The target is a PqqD family protein from Rhizobiaceae.

Target sequence: MPSSISELRQEAGSELNTLWEKSDTVLWAFTSDGIVLHNFTQGICLELDATAHVVWSYLDGRHSTKDIAEKLCELPARGDSSPDGNSAFVIKVIGELLAGGFIRSRQ

Starting minibinder sequence: QSVREANSNGKIAFSIYAEGGKVYAQNWIFDEDTGTFTPDGEPEEIDADEEEAEELSRRINAAMSKEDGEELAAEYAPEAFEEWLNQ

Modelled complex:
């Protein structure tokens, strides 16, 4: 369907500039081993490693995908990573969080 | 992998959060049947006012590591946090 395809292309084209914010139904928690996000409406729990947690901390409605990737380039632990690799990582993390209902795009 | 579904039979999770102008601490236990954490008891209300609850929310959302979160839990709910650590 043309409008559906156009809509998907528009969303893909603006993904790096999209602002993200946390869903209201998500509780942040921790265990002895790490960080857990629990989405009450989805019944899904995700564990995040330290780098994914940094991405999560920037999902405050004020940072785009691109902004977050630039922030990751500034971290000492990511000094070996290329800007393109950090962008791909952020896109992947955001995609997984979005699929689980943990975040939404800010309008 | 950097994001993965929780797989933590026997794990107890700890949350500190603000709701309705109040601060709460809650233990959670992993339920294998549902694949998610469920409440392990009732939330404990922490003695804090509305301004402190709003500040906690901002600091939790800004936390960039588990250690940052642990510092906040120890600050706002030291007894509940210590009890969780000893489990």
């Amino acid at each position: 369907m043309p409008s559906s395809i156009s809509e998907l292309r528009q969303e893909a084209g603006s993904e790096l500039n999209t602002l993200w914010e946390k869903s209201d139904t998500v509780l942040w928690a921790f265990t002895s081993d790490g960080i857990v996000l629990h989405n009450f409406t989805q019944g899904i729990c995700l564990e995040l490693d330290a780098t994914a947690h940094v991405v999560w901390s920037y999902l405050d409605g004020r940072h785009s995908t691109k902004d977050i990737a630039e922030k990751l380039c500034e971290l000492p632990a990511r000094g070996d990573s290329s800007p393109d690799g950090n962008s791909a990582f952020v896109i992947k993390v955001i995609g997984e969080l979005l699929a689980g209902g943990f975040i939404r795009s800010r309008q | 992998q950097s994001v993965r579904e929780a797989n933590s039979n026997g794990k107890i999770a700890f949350s500190i959060y603000a709701e309705g102008g109040k601060v709460y601490a809650q233990n959670w236990i992993f339920d294998e049947d549902t694949g998610t954490f469920t409440p392990d008891g009732e939330p404990e209300e922490i003695d804090a006012d509305e301004e402190e609850a709003e500040e906690l929310s901002r600091r939790i959302n800004a936390a960039m590591s588990k250690e940052d979160g642990e510092e906040l839990a120890a600050e706002y709910a030291p007894e509940a946090f210590e009890e969780w650590l000893n489990q």

Every structure and binding outcome here comes from prediction, and none has been measured.

Q: In trial 1, is the binder substitution p.Glu70Asp predicted to be affinity-enhancing, affinity-reducing or affinity-neutral?

A: Affinity-reducing, by prediction. Glu70, in the binder's second helix, rests against target Phe30. Aspartate keeps the charge but is one methylene shorter, and the variant cannot be placed reliably on the target. Reach may therefore matter here. The starting design remains the running best.

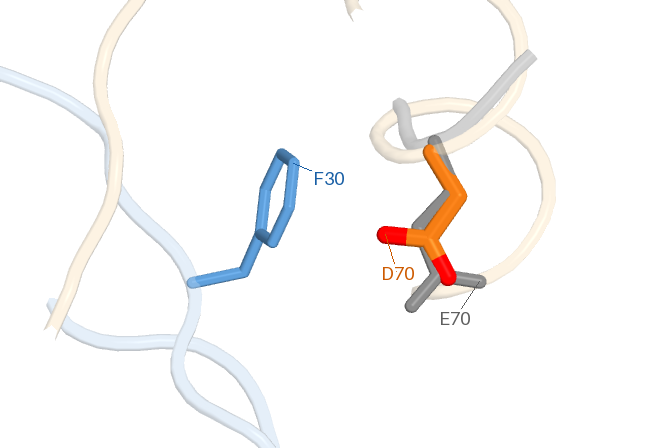
Binder p.Glu70Asp overlaid on the earlier pose beside target Phe30, with the old side chain gray, the new one orange and the target blue. The close-ups each come from a single predicted structure, whose polar contacts are dashed; a bond that most other predictions lack is treated as absent in the text.

Q: In trial 2, does the modelled p.Lys11Arg variant hold on to the target more tightly?

A: Seemingly not; its predicted grip stays similar. Lys11, on the binder's second strand, lies against target Thr31 and Asp33 and forms salt bridges with Asp33 and Glu47. Arginine makes no lasting target contact, which suggests that those bridges contribute little. Lysine stays.

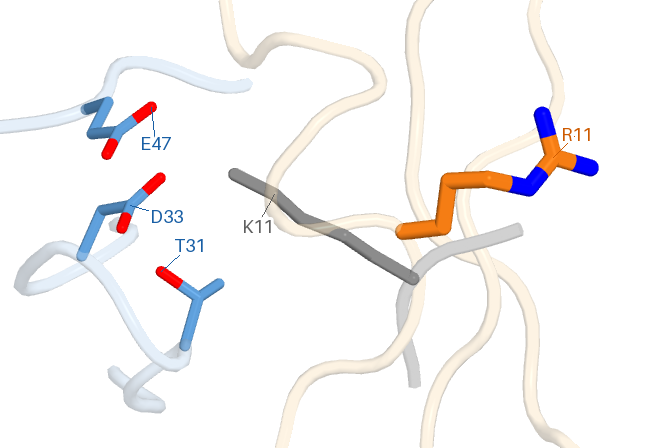
Binder p.Lys11Arg with target Thr31, Asp33 and Glu47.

Q: In trial 3, is p.Lys11Asp expected to improve or worsen binding?

A: It is expected to worsen it. The salt-bridging lysine gives way to an acid, and no dependable bound arrangement emerges. Since arginine loses the same contacts harmlessly, the likelier cause is repulsion from target Asp33 and Glu47. The substitution is dropped.

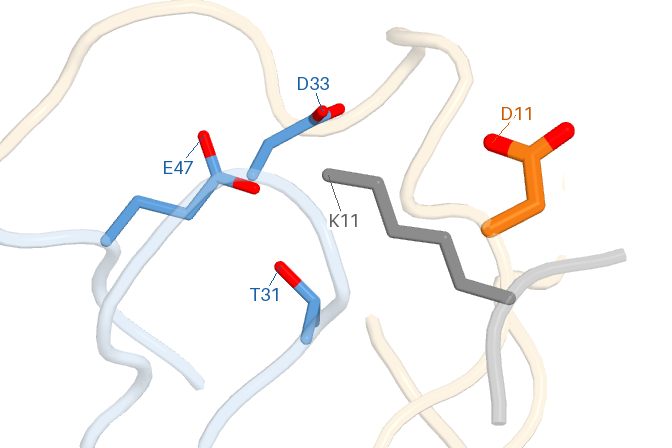
Binder p.Lys11Asp with target Thr31, Asp33 and Glu47.

Q: In trial 4, would p.Met64Gln make the binder better?

A: Probably, yes, according to the prediction. Met64, in a binder loop, leans on Val54 and Tyr58 of a target helix. Glutamine is similar in length, but its amide hydrogen-bonds to target Ser57 and Tyr58. A polar tip appears to suit these hydroxyl groups, and the variant becomes the running best.

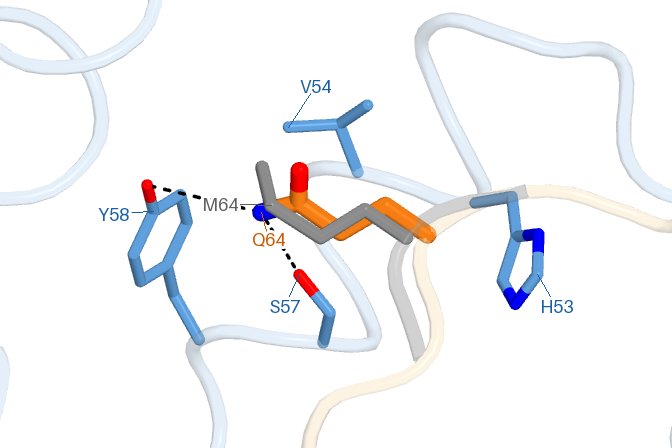
Binder p.Met64Gln with target His53, Val54, Ser57 and Tyr58.

Q: In trial 5, would the p.Ser2Leu variant be predicted to bind better or worse than the running best?

A: Worse, as computed. Ser2, near the binder's amino terminus, touches target Phe89 and hydrogen-bonds to Asp49, including backbone to backbone. Leucine meets target Phe89 and Lys92 but gives up the Asp49 bonds, while binder Ala6 and Ser8 lose contact with target Glu47. The added packing seems a poor exchange, and serine stays.

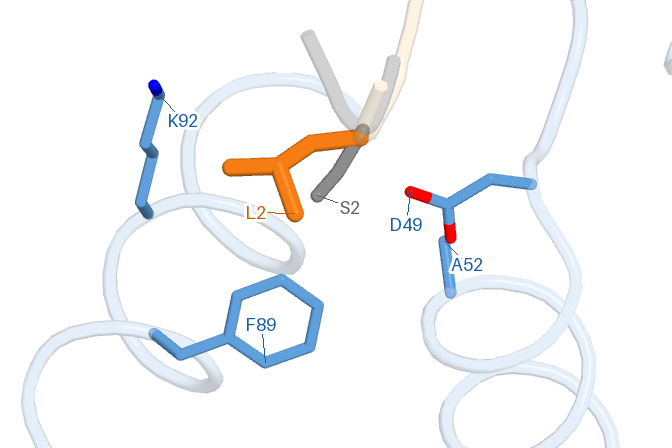
Binder p.Ser2Leu with target Asp49, Ala52, Phe89 and Lys92.

Q: In trial 6, does the modelled p.Ser65Leu variant bind less well than the running best?

A: Yes, less well in the prediction. Binder Ser65 sits in a loop and makes a backbone hydrogen bond to target His53. With leucine, the binder's placement becomes uncertain. The loop may need a small or polar residue here, so serine is retained.

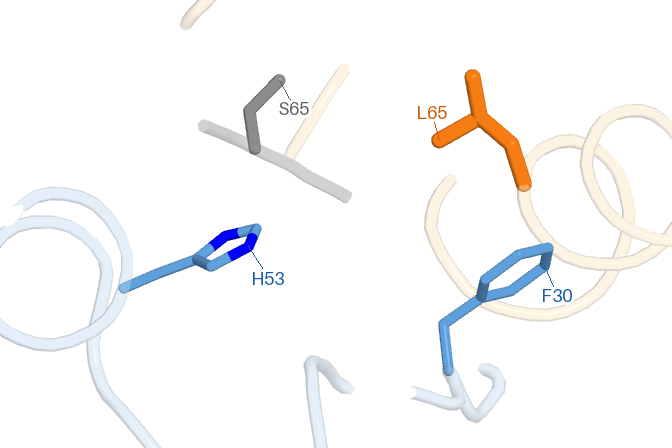
Binder p.Ser65Leu overlaid on the earlier pose, with target Phe30 and His53.

Q: For trial 7, how would you categorise the computed effect of p.Lys11Gln: affinity-enhancing, affinity-reducing or affinity-neutral?

A: The computed effect is affinity-neutral. In the running best, Lys11 touches target Asp33 and forms a salt bridge with it. Glutamine has no persistent partner, though binder Ala73 gains contact with target Phe30. A positive charge at position 11 thus looks optional, whereas a negative one looks harmful. The running best is unchanged.

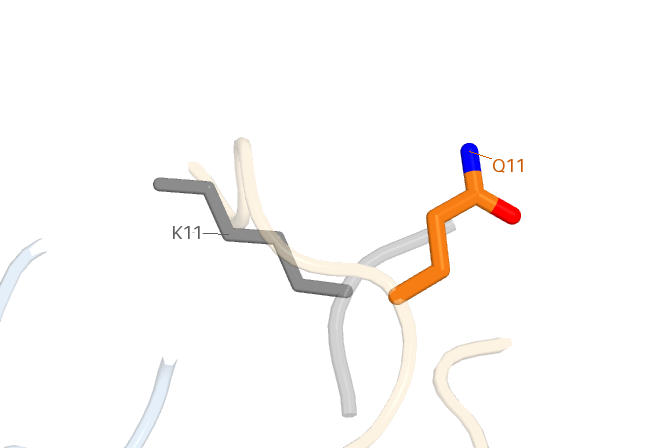
Binder p.Lys11Gln, with the old binder overlaid on the new pose and no target residue near enough to draw.

Q: In trial 8, is the p.Phe14Tyr variant predicted to hold the target more tightly?

A: Seemingly not; its predicted grip loosens greatly. Phe14, on the binder's second strand, pairs its backbone with that of target Phe30 and also packs against that residue. Tyrosine adds only a hydroxyl, yet no convincing complex results. The site may lack room or a partner for that polar group. Phenylalanine stays.

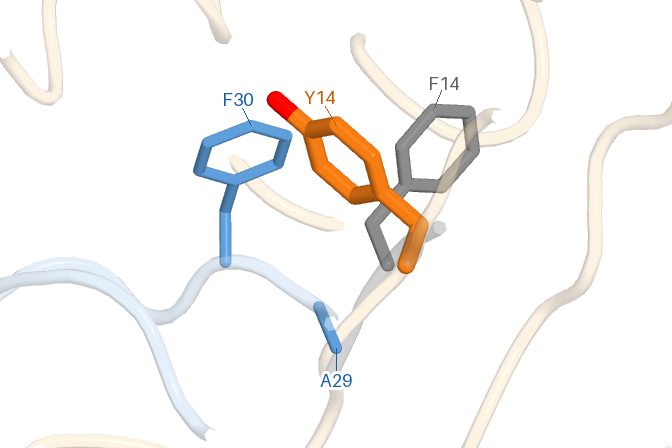
Binder p.Phe14Tyr with target Ala29 and Phe30.

Q: In trial 9, can you tell whether p.Phe14Asn improves or worsens predicted binding?

A: It worsens predicted binding by a wide margin. Asparagine could in principle keep the backbone bond to target Phe30, but it offers no aromatic ring, and the variant finds no well-defined position. The ring's nonpolar packing probably supports the strand pairing. This variant is set aside.

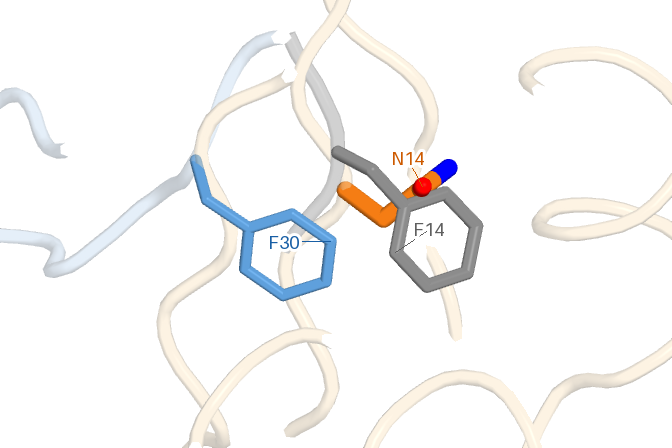
Binder p.Phe14Asn overlaid on the earlier pose, with target Phe30.

Q: In trial 10, would p.Glu5Pro make the binder better?

A: Probably, yes; predicted binding improves. Position 5, on the binder's first strand, only grazes target Cys45 and Leu46 with either residue. Elsewhere, binder Lys66 gains contact with target Phe30 and Asp33, and binder Ala73 with Phe30. Proline restricts the backbone and may steady this stretch, although the local contacts do not explain the gain. Pro5 joins Gln64 in the running best.

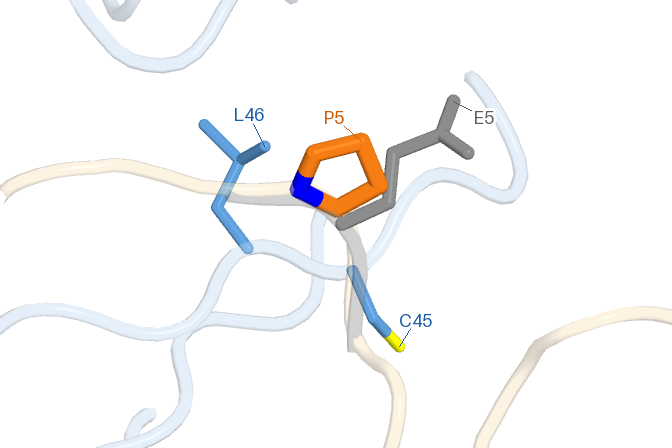
Binder p.Glu5Pro with target Cys45 and Leu46.

Q: In trial 11, would the modelled p.Asn7Glu variant bind better or worse than the running best?

A: Neither; it is predicted to be about the same. This binder loop position keeps its backbone hydrogen bond to target Glu47, plausibly because that bond needs no particular side chain. Neighbouring Ser8 loses its own bond to Glu47 at no evident cost. Asn7 is retained.

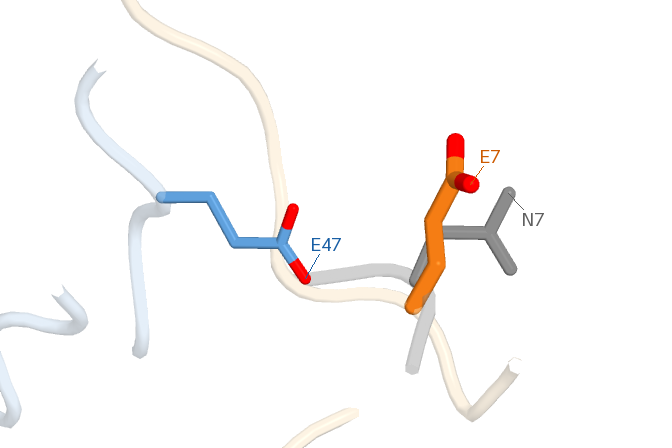
Binder p.Asn7Glu with target Glu47.

Q: In trial 12, is the p.Ala13Leu variant expected to bind less well than the running best?

A: No, it is expected to bind just as well. Ala13, on the binder's second strand, brushes target Ala29, Phe30 and Thr31. Leucine packs against Ala29, Thr31 and His38, and binder Thr36 and Phe37 gain contacts with target Gly43. However, binder Ser8, Lys11 and Thr36 lose contacts with target Glu47, Asp33 and Cys45, respectively. Gains and losses may cancel, and alanine stays.

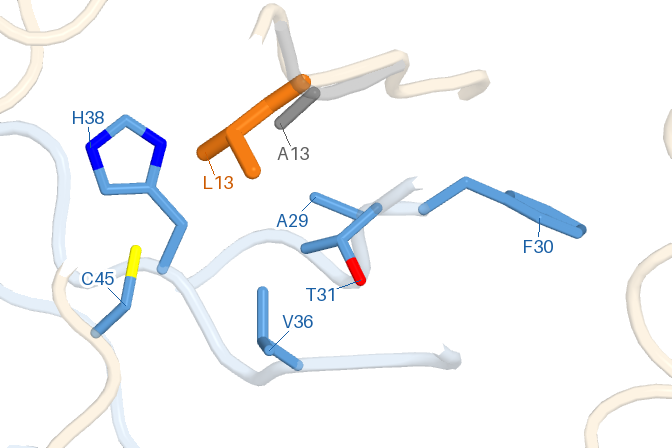
Binder p.Ala13Leu, with the old binder overlaid on the new pose, among target Ala29, Phe30, Thr31, Val36, His38 and Cys45.

Q: In trial 13, is p.Ala63Tyr predicted to be affinity-enhancing, affinity-reducing or affinity-neutral?

A: Affinity-reducing, as modelled. Ala63, in a binder loop, makes a backbone hydrogen bond to target His53. Tyrosine lies against target Trp28 instead. Binder Gln64 loses its bonds to target Ser57 and Tyr58, as does binder Ser8 to target Glu47. The large ring probably displaces the loop, and the substitution is not kept.

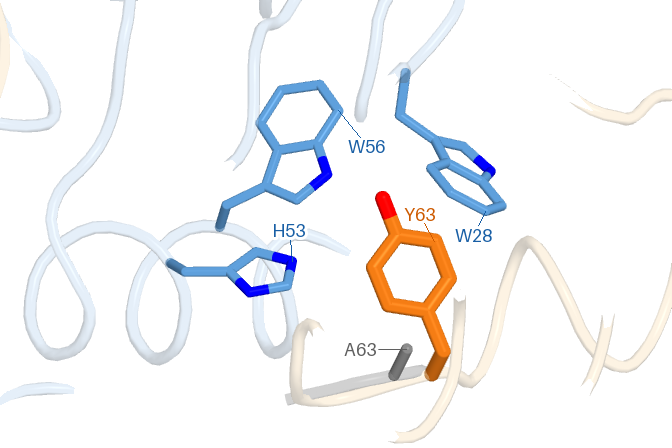
Binder p.Ala63Tyr with target Trp28, His53 and Trp56.

Q: In trial 14, does the modelled p.Gln64Leu variant hold on to the target more tightly?

A: Seemingly not; its predicted grip loosens. Leucine cannot reproduce glutamine's hydrogen bonds to target Ser57 and Tyr58, and merely skims His53, Val54 and Ser57. Binder Ala63 and Ser65 lose their backbone bonds to target His53, and binder Lys11 its packing against target Asp33. Glutamine outperforms both methionine and leucine, which points to its amide as the useful feature. Gln64 stays.

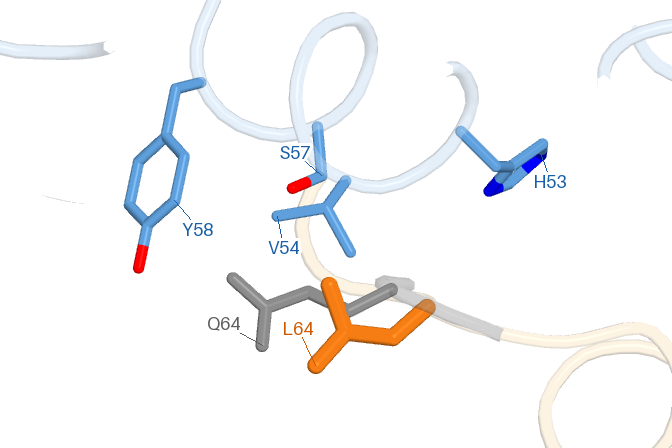
Binder p.Gln64Leu with target His53, Val54, Ser57 and Tyr58.

Q: In trial 15, does p.Asn61Glu improve or worsen computed binding?

A: Neither; the prediction looks neutral. Asn61, in the binder's first helix, has a backbone hydrogen bond to target Lys22. Glutamate makes only glancing contact with target Lys22 and Ser57, forming no salt bridge, and binder Lys11 stops packing against target Asp33. These contacts appear to matter little. Asparagine is retained.

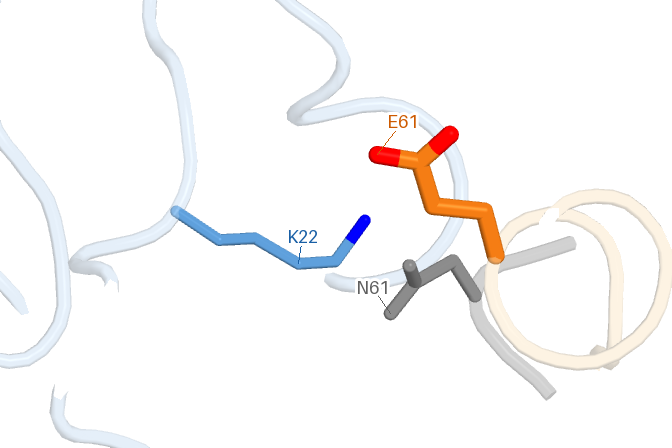
Binder p.Asn61Glu with target Lys22.

Q: In trial 16, would p.Phe14Lys make the binder better?

A: Probably not; predicted binding looks far worse. A flexible, charged chain replaces the ring beside target Phe30, and the complex cannot be modelled with confidence. Together with the tyrosine and asparagine results, this suggests a close-fitting nonpolar site. Phe14 stays.

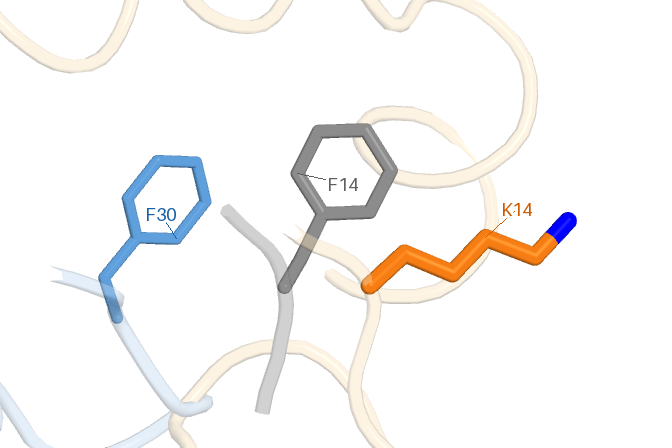
Binder p.Phe14Lys overlaid on the earlier pose, with target Phe30.

Q: In trial 17, would the p.Ile60Trp variant be predicted to bind better or worse than the running best?

A: Far better, by prediction. Ile60, in the binder's first helix, rests against target Trp28. Tryptophan spans both Trp28 and Phe30 and adds hydrogen bonding with Trp28, including to its backbone. The indole, a broad aromatic surface with an NH donor, seems well matched to this target strand.

Binder Ala63 and Gln64 also gain packing against target Trp28 and Tyr58, respectively, and binder Lys66 bonds to the backbone of target Thr31. These gains apparently outweigh the contacts that binder Tyr17, Ser65 and Lys66 lose with target Leu27, His53 and Asp33. Trp60 is carried forward.

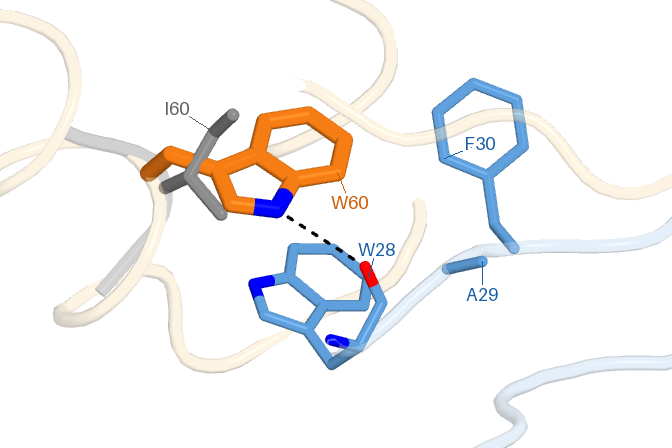
Binder p.Ile60Trp with target Trp28, Ala29 and Phe30.

Q: In trial 18, does the modelled p.Ala13Gln variant bind less well than the running best?

A: Yes, far less well, as computed. Alanine lightly touches target Ala29, Phe30, Thr31 and Val36, whereas glutamine presses against Ala29 and Val36. Binder Lys66 loses its bonds to the target backbone at Thr31 and Ser32, and binder Ala73 leaves target Phe30. Leucine's neutral result suggests that the trouble is an amide in nonpolar surroundings, although that trial lacks Trp60, so crowding remains possible. Alanine stays.

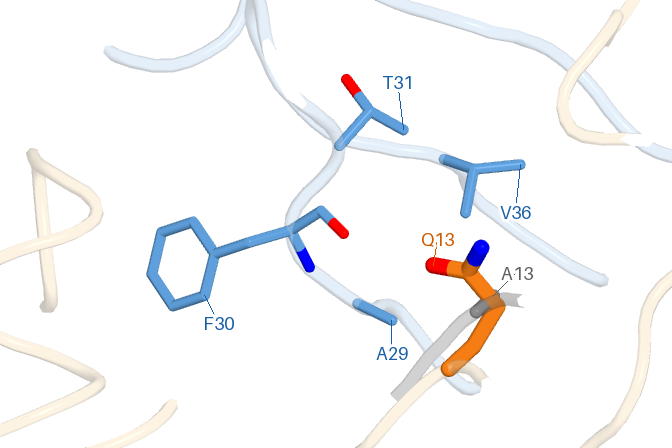
Binder p.Ala13Gln with target Ala29, Phe30, Thr31 and Val36.

The overall best design carries p.Glu5Pro, p.Ile60Trp and p.Met64Gln. It has a confidently modelled interface and is predicted to bind far better than the starting design.

Final sequence: QSVRPANSNGKIAFSIYAEGGKVYAQNWIFDEDTGTFTPDGEPEEIDADEEEAEELSRRWNAAQSKEDGEELAAEYAPEAFEEWLNQ

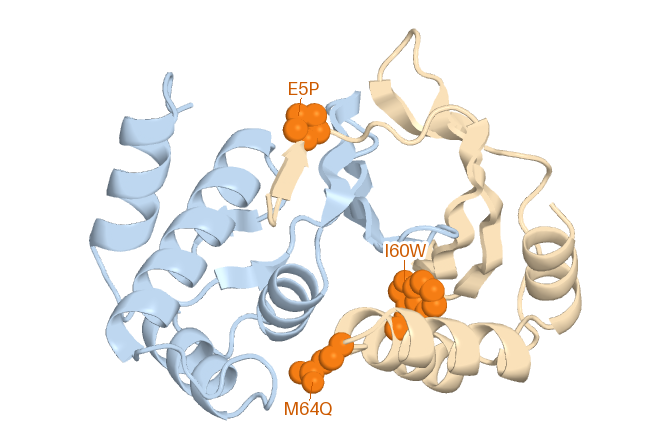
The whole final complex, with the target pale blue, the binder pale orange and the side chains that differ from the start as orange spheres.

The predictions favor a binder built around target Trp28 and Phe30, with phenylalanine at binder position 14, tryptophan at 60 and glutamate rather than aspartate at 70. They also favor glutamine at 64, hydrogen-bonding to target Ser57 and Tyr58. Binder Ser2, Arg4 and Ala6 pair their backbones with target Asp49, Glu47 and Cys45, and proline at 5 suits that stretch.

Binder positions 7 and 61 tolerate glutamate, and 11 accepts arginine or glutamine, all without predicted gain. The predictions argue against aspartate at 11, glutamine at 13, polar or charged groups at 14, leucine at 64, and bulky replacements for the small residues at 2, 63 and 65.